# Reading a nanobody interface, swap by swap

A glutamate sits on a helical face of the DinB-like domain-containing protein from Leptonema illini, where serine, tyrosine and arginine side chains of a starting nanobody (VHH) converge on it. This protein is our target. All structures and binding changes here are computed predictions, not laboratory observations.

Target sequence: MLWIIFSGLYRGAVFPILLLMEQEQIQLFTIIRDQSRTLVTGRDEKALLKAVPGLANNMLWIFGHLVRTTDFLILKLSGHAMNFPADLDPYFAKGSSPADWKSSDGLKDRLLAAEEQCQKKVLAFLETADASAFAEPYKTSSGFVLSSVKESLRYNVVHEGIHLGQLQLFNKLVG

Starting binder: QVQLQESGGGLVQPGGSLRLSCAASGTIIKLYIMGWYRQAPGKERELVASIYVVGITLYAESVEGRFTISRDNVKNTLYLQMNSLKPEDTAMYYCRDRYTNSWGQGTQVTVSS

Backbone model:
């Protein structure tokens, strides 16, 4: 080990970093999200808004839900403001439904632009985030309790994968 | 375990350009998240730029618009193109593979007339 690296590690103690496994989870998050984004980008707005019988949501809602949930799990639970735009929040907040949307014109492009910025902000936060416990643990609807950025990151990867599967199925069904 | 070797540093005049290279080698190379960091004398090491496998790049505010991070996955090499260099960019520059938390030895960049 070079002593220059040792000097940098002394100052690097001010920059706590996530462990190796969390870095792999960050990479999985970006790869899975990229696949979801590709499905949304590859469809026109009409297809994204098409209802599927028996289901309450559409492809655009699912994607917006992904973006908002990531901000919540990573930023909000860590004590930071969400970066998800306030004007989009009523469309994709927990408990919202496409059935209640007054207008969806241009919503695809607005959401894609928001996703790009939200993802960059989340990744920038994760560059310097540490493993410190949350001030208050968060109980998910599945009953799993999240107590740190590390746990939220892992949970979010699973959440992203579940919804990628839903997006893939919707994509086949909307023709 | 990955080994990282920086090159391309040197002395340059204000307004000049340099291109740093970071060659990666090792038994198993997974260069998913890579970055450039710098440390000026008396200061803490700071992130300069990061690159993710899906092409997302992040930059420190102080270098955005002037520096460009890129990589060549065939050569397993990370680059930092530094344009419009300022004296404030003077530092030891390190590349890092975040997956293995491996660091290079560093290459000195000095911007002075």
């Amino acid at each position: 080990m070079l002593w220059i690296i040792f000097s940098g590690l002394y100052r690097g103690a001010v920059f706590p970093i996530l462990l190796l496994m969390e870095q792999e989870q960050i990479q999985l998050f970006t790869i899975i999200r990229d696949q979801s984004r590709t499905l949304v980008t590859g469809r026109d707005e009409k297809a994204l808004l098409k209802a599927v019988p028996g289901l309450a949501n559409n492809m655009l809602w699912i994607f917006g839900h992904l973006v908002r949930t990531t901000d919540f799990l990573i930023l909000k639970l860590s004590g930071h403001a969400m970066n998800f735009p306030a004007d989009l929040d009523p469309y994709f907040a927990k408990g919202s439904s496409p059935a209640d949307w007054k207008s969806s014109d241009g919503l695809k492009d607005r959401l894609l632009a928001a996703e790009e910025q939200c993802q960059k902000k989340v990744l920038a936060f994760l560059e310097t985030a540490d493993a410190s416990a949350f001030a208050e643990p968060y109980k998910t609807s599945s009953g799993f309790v999240l107590s740190s950025v590390k746990e939220s990151l892992r949970y979010n990867v699973v959440h992203e994968g579940i919804h990628l599967g839903q997006l893939q199925l919707f994509n086949k069904l909307v023709g | 375990q990955v080994q990282l070797q920086e090159s391309g540093g040197g002395l340059v005049q204000p307004g000049g350009s340099l291109r740093l290279s970071c060659a990666a080698s090792g038994t198993i190379i997974k260069l998913y998240i890579m970055g450039w960091y710098r440390q000026a004398p008396g200061k803490e090491r700071e992130l300069v730029a990061s690159i993710y496998v899906v092409g997302i790049t992040l930059y420190a505010e102080s270098v955005e618009g002037r520096f460009t991070i890129s990589r060549d996955n065939v050569k397993n090499t990370l680059y930092l193109q530094m344009n419009s260099l300022k004296p404030e960019d003077t530092a030891m520059y390190y590349c890092r593979d975040r997956y293995t938390n491996s660091w290079g030895q560093g290459t000195q960049v000095t911007v002075s007339s």

That glutamate is target E127, which meets binder S50 and Y52 in CDR2 and R98 in CDR3. Each variant below carries swaps in the binder and is compared with the parent, the best design so far.

## 1. R to L at position 96

Binder R96, in CDR3, has no steady target contact. What does leucine do here?

Result: The swap is computed to be neutral, and the parent stays. The pose shifts and binder L96 and Y37 rest against target F15, without a net benefit.

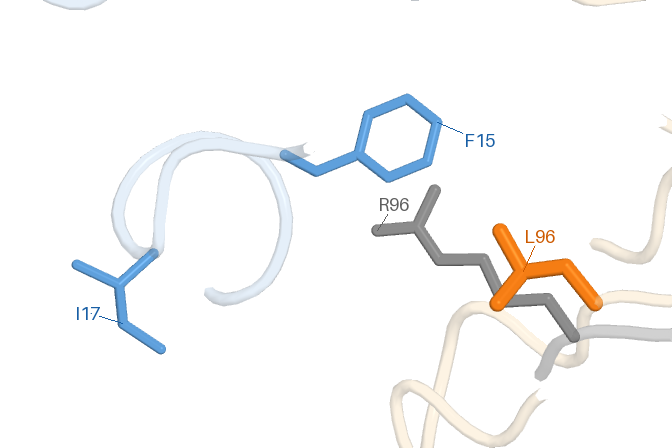
R to L at position 96, with the old side chain gray, the new one orange, and target F15 and I17 blue. Only one of the repeated predictions is pictured each time, with dashes for its possible hydrogen bonds; a bond that most other predictions lack is treated as absent in the text.

## 2. L to M at position 31

Binder L31, in CDR1, also lacks a steady partner. Does a more flexible methionine matter?

Result: The computed effect is neutral, so the swap is dropped. The pose moves, but M31 finds no lasting contact either.

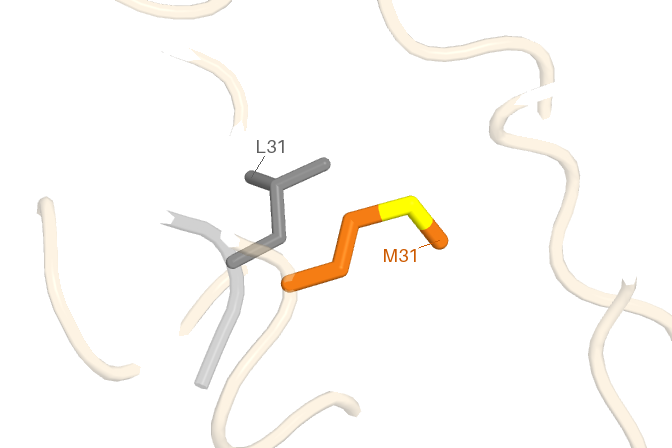
L to M at position 31, with no target residue near enough to draw.

## 3. V to G at position 54

Binder V54, in CDR2, lies against target T30, I31 and D34. What happens without its side chain?

Result: This is computed to be neutral, and valine stays. G54 only grazes target D34 and R37. In a shifted pose, binder V53 reaches target T30 and D34, which may compensate.

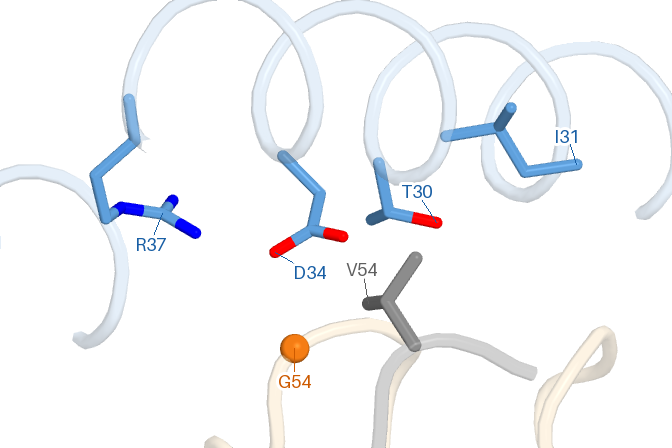
V to G at position 54, beside target T30, I31, D34 and R37.

## 4. Y to I at position 32

Binder Y32, in CDR1, leans on target Q27. How does isoleucine compare?

Result: The two are computed to be about equal, and the parent is kept. I32 hydrogen-bonds to Q27 through its backbone, perhaps offsetting the lost packing.

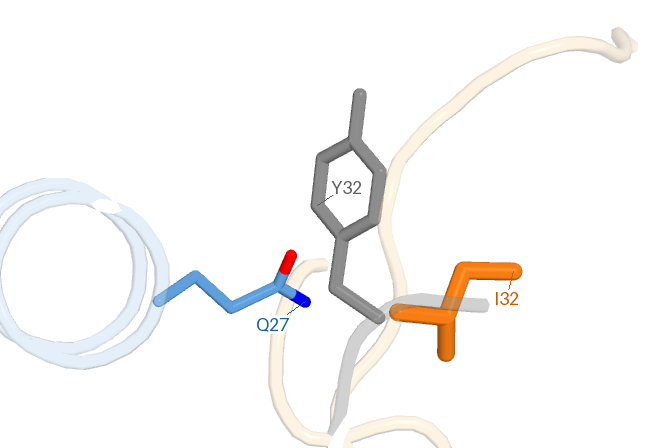
Y to I at position 32, beside target Q27.

## 5. M to Y at position 34

Binder M34, in CDR1, makes no consistent contact with the target. What follows from an aromatic ring here?

Result: The swap is computed to be favorable, and this variant becomes the parent. Y34 has no steady contact either, but binder V53 gains a backbone hydrogen bond to target Q27, while binder R98 loses its hydrogen bond to target Q23. The benefit may be indirect, through loop positioning.

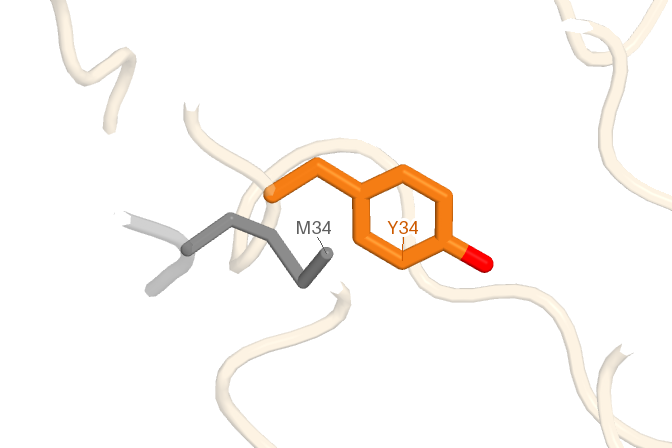
M to Y at position 34, with no target residue within drawing range.

## 6. K to E at position 30, Y to R at position 99, N to V at position 101

Binder K30, in CDR1, forms a salt bridge with target E24. In CDR3, Y99 lies against target L20 and E24, while N101 has no steady partner. How do these swaps fare together?

Result: The combination is computed to be favorable and is carried forward. E30 holds no steady contact, R99 rests on target E24, and V101 meets target P16 and L20. The backbone bond to target Q27 passes from binder V53 to L31, and binder R98 regains its bond to target Q23. Valine plausibly suits the nonpolar patch, but no single swap can take the credit.

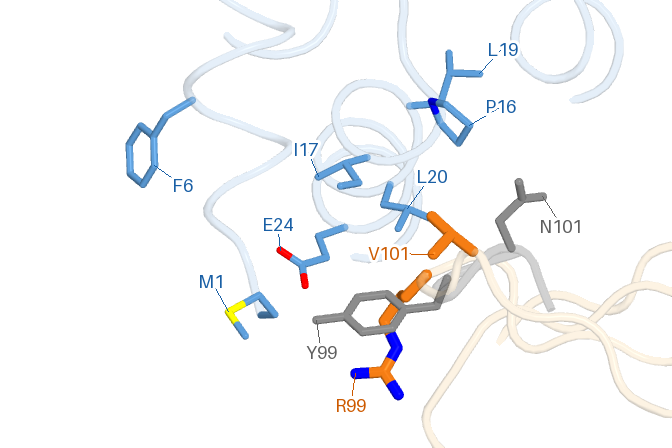
N to V at position 101 and Y to R at position 99, with target residues including P16, L20 and E24.

## 7. Y to V at position 52

Binder Y52 sits against target I26 and L123 and hydrogen-bonds to E127. What does a small, branched side chain do in its place?

Result: Valine is computed to be strongly unfavorable and is discarded. No reliable pose emerges, probably because valine has neither the ring's reach nor its hydroxyl.

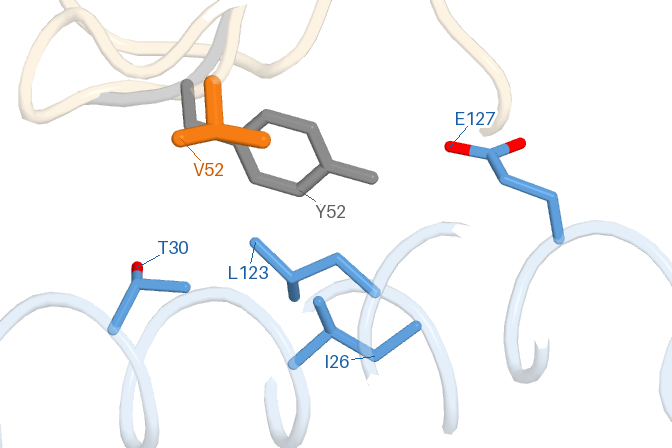
Y to V at position 52, beside target I26, T30, L123 and E127.

## 8. T to Y at position 100

Binder T100, in CDR3, just brushes target L20. Does a larger residue change things?

Result: The change is computed to be neutral, leaving the parent in place. Y100 also only brushes L20, so its bulk apparently goes unused.

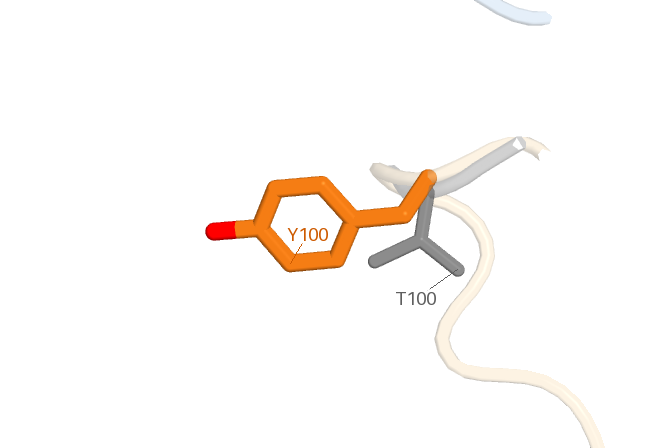
T to Y at position 100, with the old binder laid onto the new pose and no target residue close enough to draw.

## 9. Y to R at position 52

Binder Y52 spans target I26, L123 and the acidic E127. How does a positive charge fare there?

Result: This variant is computed to be strongly unfavorable, and tyrosine stays. Its placement is uncertain. Arginine could in principle pair with glutamate, but likely fits the nonpolar neighbors less well than a ring.

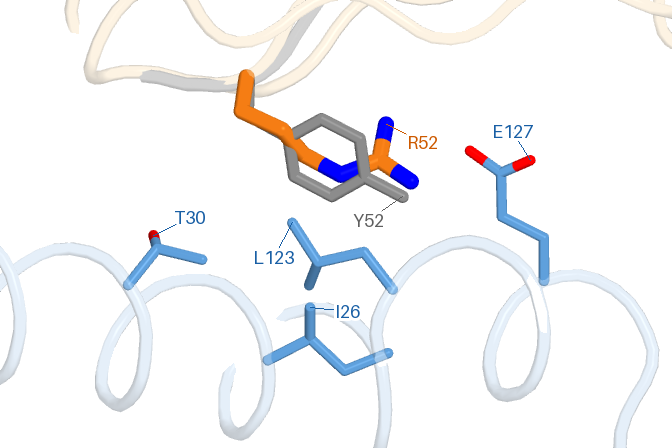
Y to R at position 52, laid onto the earlier design's pose, with target I26, T30, L123 and E127.

## 10. V to S at position 54

Binder V54 still covers target T30, I31 and D34. What about a small polar side chain?

Result: Serine is computed to be strongly unfavorable and is not kept. There is no dependable pose. Lost packing alone cannot explain this, since glycine is tolerated in variant 3. A hydroxyl may be costly near target I31, or this parent may adjust less easily.

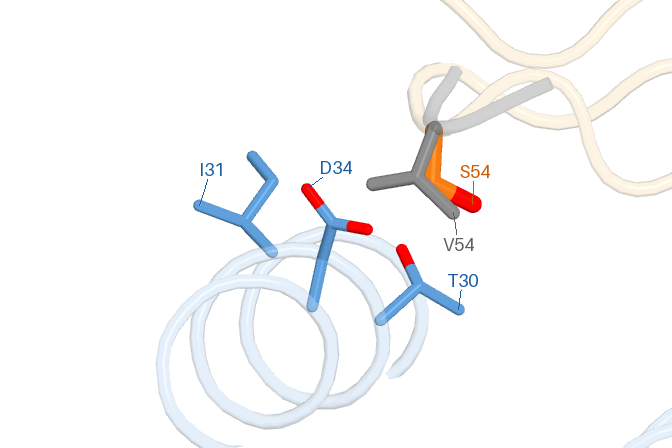
V to S at position 54, beside target T30, I31 and D34.

## 11. S to R at position 50, V to N at position 54, V to I at position 101

Binder S50 hydrogen-bonds to target E127, V54 touches target T30, I31 and D34, and V101 meets target P16 and L20. What comes of enlarging all three?

Result: The set is computed to be strongly unfavorable, so the parent stands. The binder cannot be placed with confidence. Crowding near target E127 or polarity at binder position 54 could contribute, but the effects cannot be separated.

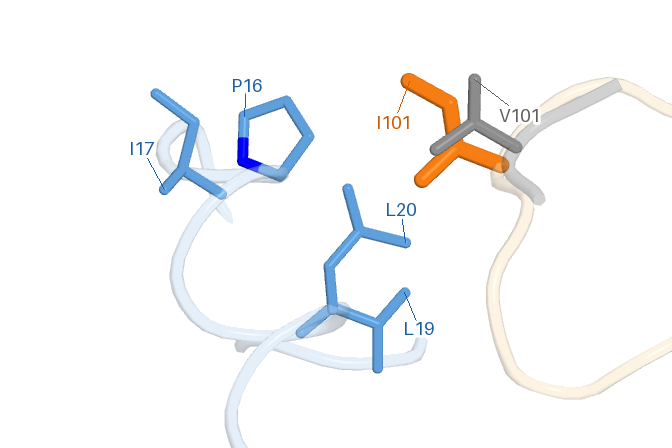
V to I at position 101, beside target P16, I17, L19 and L20.

## 12. S to T at position 50, Y to W at position 52, T to D at position 57

Binder S50 and Y52 both bond to target E127, with Y52 also against target I26 and L123. Binder T57 skims target K120. How does CDR2 take these swaps?

Result: Together they are computed to be strongly unfavorable, and none is kept. No trustworthy pose is found. Bulkier residues may disturb the bonds to E127, though no swap is isolated.

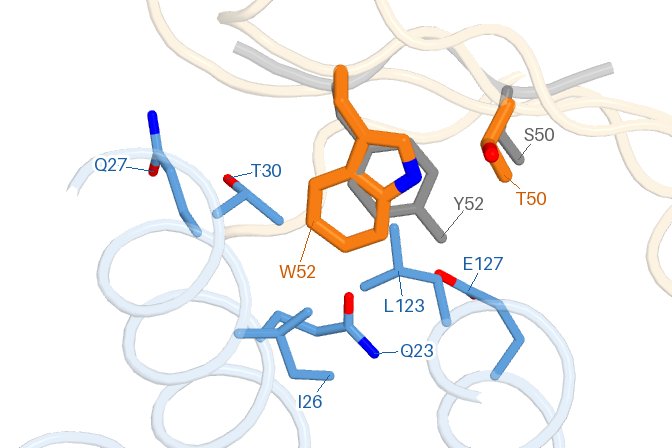
Y to W at position 52 and S to T at position 50, with target residues including I26, L123 and E127.

## 13. R to Y at position 98

Binder R98 lies against target Q23 and E127, hydrogen-bonding to the first and forming a salt bridge with the second. What does an uncharged ring do?

Result: The swap is computed to be neutral, and arginine stays. The pose shifts, and Y98 keeps only the packing against Q23, suggesting that the salt bridge is dispensable.

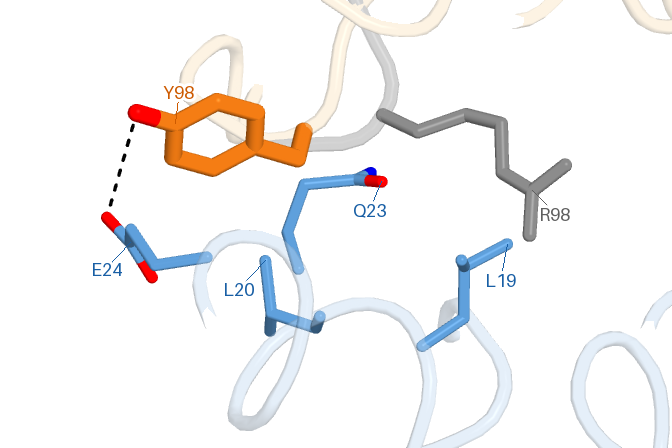
R to Y at position 98, with the old binder laid onto the new pose, beside target L19, L20, Q23 and E24.

## 14. Y to F at position 32

In this parent, binder Y32 only grazes target Q27. Does its hydroxyl matter?

Result: Removing it is computed to be neutral, and the parent is unchanged. F32 touches Q27 just as lightly, so the hydroxyl seems to add little in this pose.

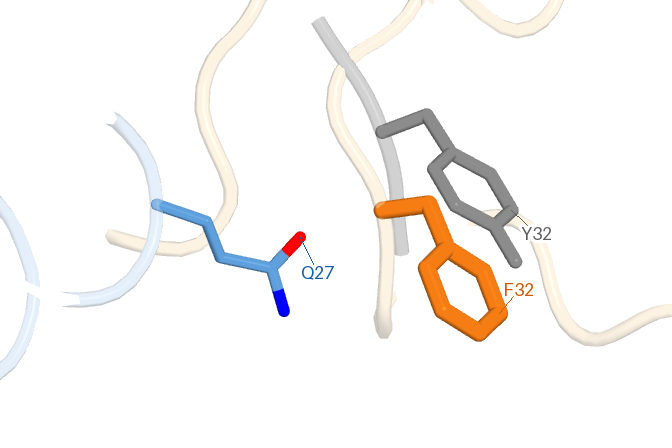
Y to F at position 32, beside target Q27.

## 15. Y to F at position 52

Binder Y52 rests on target I26 and L123 and bonds to E127. Does this hydroxyl matter?

Result: Its loss is computed to be unfavorable, so tyrosine remains. F52 keeps the packing but loses the hydrogen bond, and binder I56 loses contact with target K120. The ring probably holds the pose, while the hydroxyl adds to predicted binding.

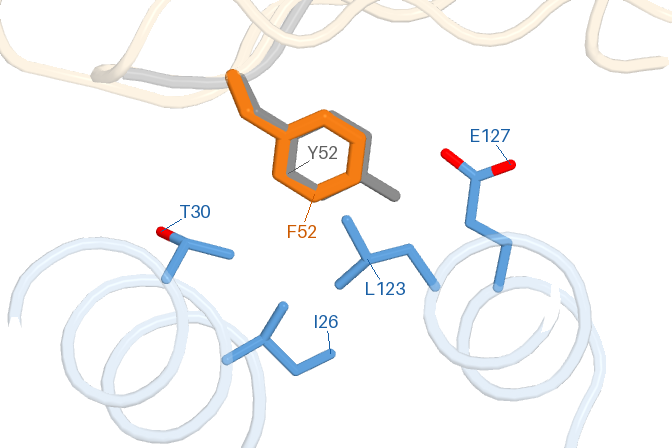
Y to F at position 52, beside target I26, T30, L123 and E127.

## 16. Y to S at position 52

Binder Y52 offers a ring to target I26 and L123 and a hydroxyl to E127. What does a hydroxyl without the ring do?

Result: Serine is computed to be strongly unfavorable and is set aside. No convincing pose remains. It is likely too short to supply either interaction.

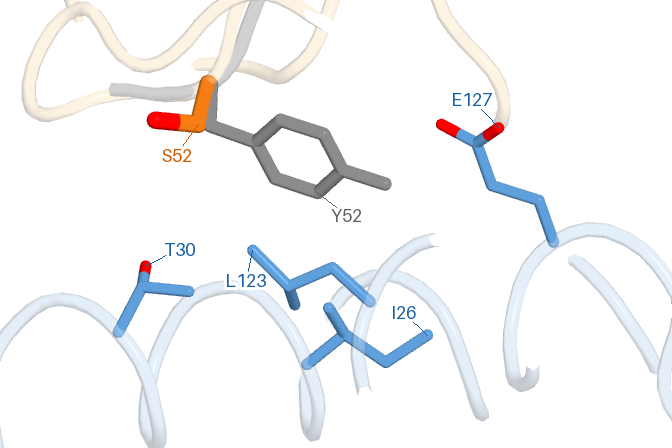
Y to S at position 52, laid onto the earlier design's pose, with target I26, T30, L123 and E127.

## 17. L to M at position 31

Binder L31 hydrogen-bonds to target Q27 through its backbone. How does methionine fare in this parent?

Result: The swap is computed to be strongly favorable and is adopted. In a shifted pose, M31 keeps the backbone bond and also settles against Q27. Binder E30 adds a backbone bond to target Q27, and binder Y32 packs against and hydrogen-bonds to target E24. Binder I33 leaves target Q27, and binder R98 loses its bond to target Q23 and its packing on E127. Since the same swap is neutral in variant 2, its benefit likely depends on swaps adopted since.

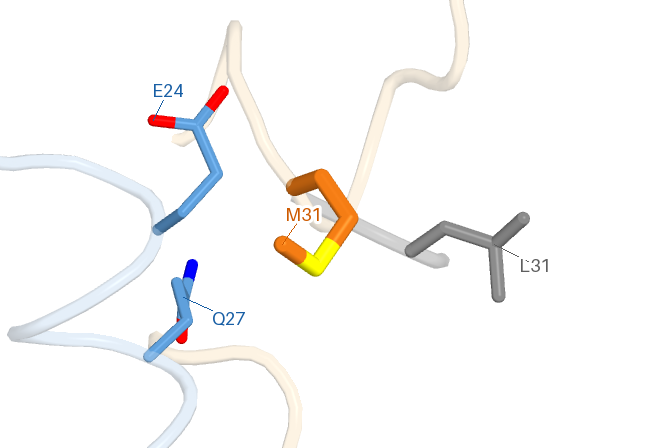
L to M at position 31, beside target E24 and Q27.

## What the target wants

Variant 17 is the best design overall, computed to be far more favorable than the start, with a confidently predicted interface. It carries E30, M31, Y34, R99 and V101.

Final binder: QVQLQESGGGLVQPGGSLRLSCAASGTIIEMYIYGWYRQAPGKERELVASIYVVGITLYAESVEGRFTISRDNVKNTLYLQMNSLKPEDTAMYYCRDRRTVSWGQGTQVTVSS

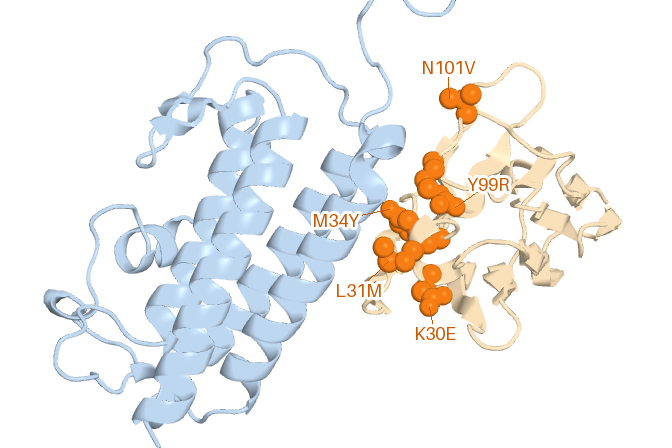
The final complex, with the target pale blue, the binder pale orange, and side chains that differ from the start as orange spheres.

The predictions most clearly favor tyrosine at binder position 52, with its ring against target I26, T30 and L123 and its hydroxyl on E127. Nearby, the best design keeps a small hydrogen-bond donor at 50 and nonpolar V53, V54, I56 and L58 along the target's helices, although of these only position 54 is tested alone.

In CDR1, they favor Y34, which ends up bonded to target Q23 and resting on Q27, and M31 in the company of the other adopted swaps, with the loop's backbone bonded to target Q27. Binder V101 offers a nonpolar partner to target L20, but is supported only together with E30 and R99. Positions 32, 96, 98 and 100 tolerate the swaps tried, in the parents tested.

The predictions argue against replacing binder Y52, above all with a nonaromatic residue, and against serine at 54. Enlarging position 50 or putting asparagine at 54 is also suspect, though that evidence comes only from combined swaps.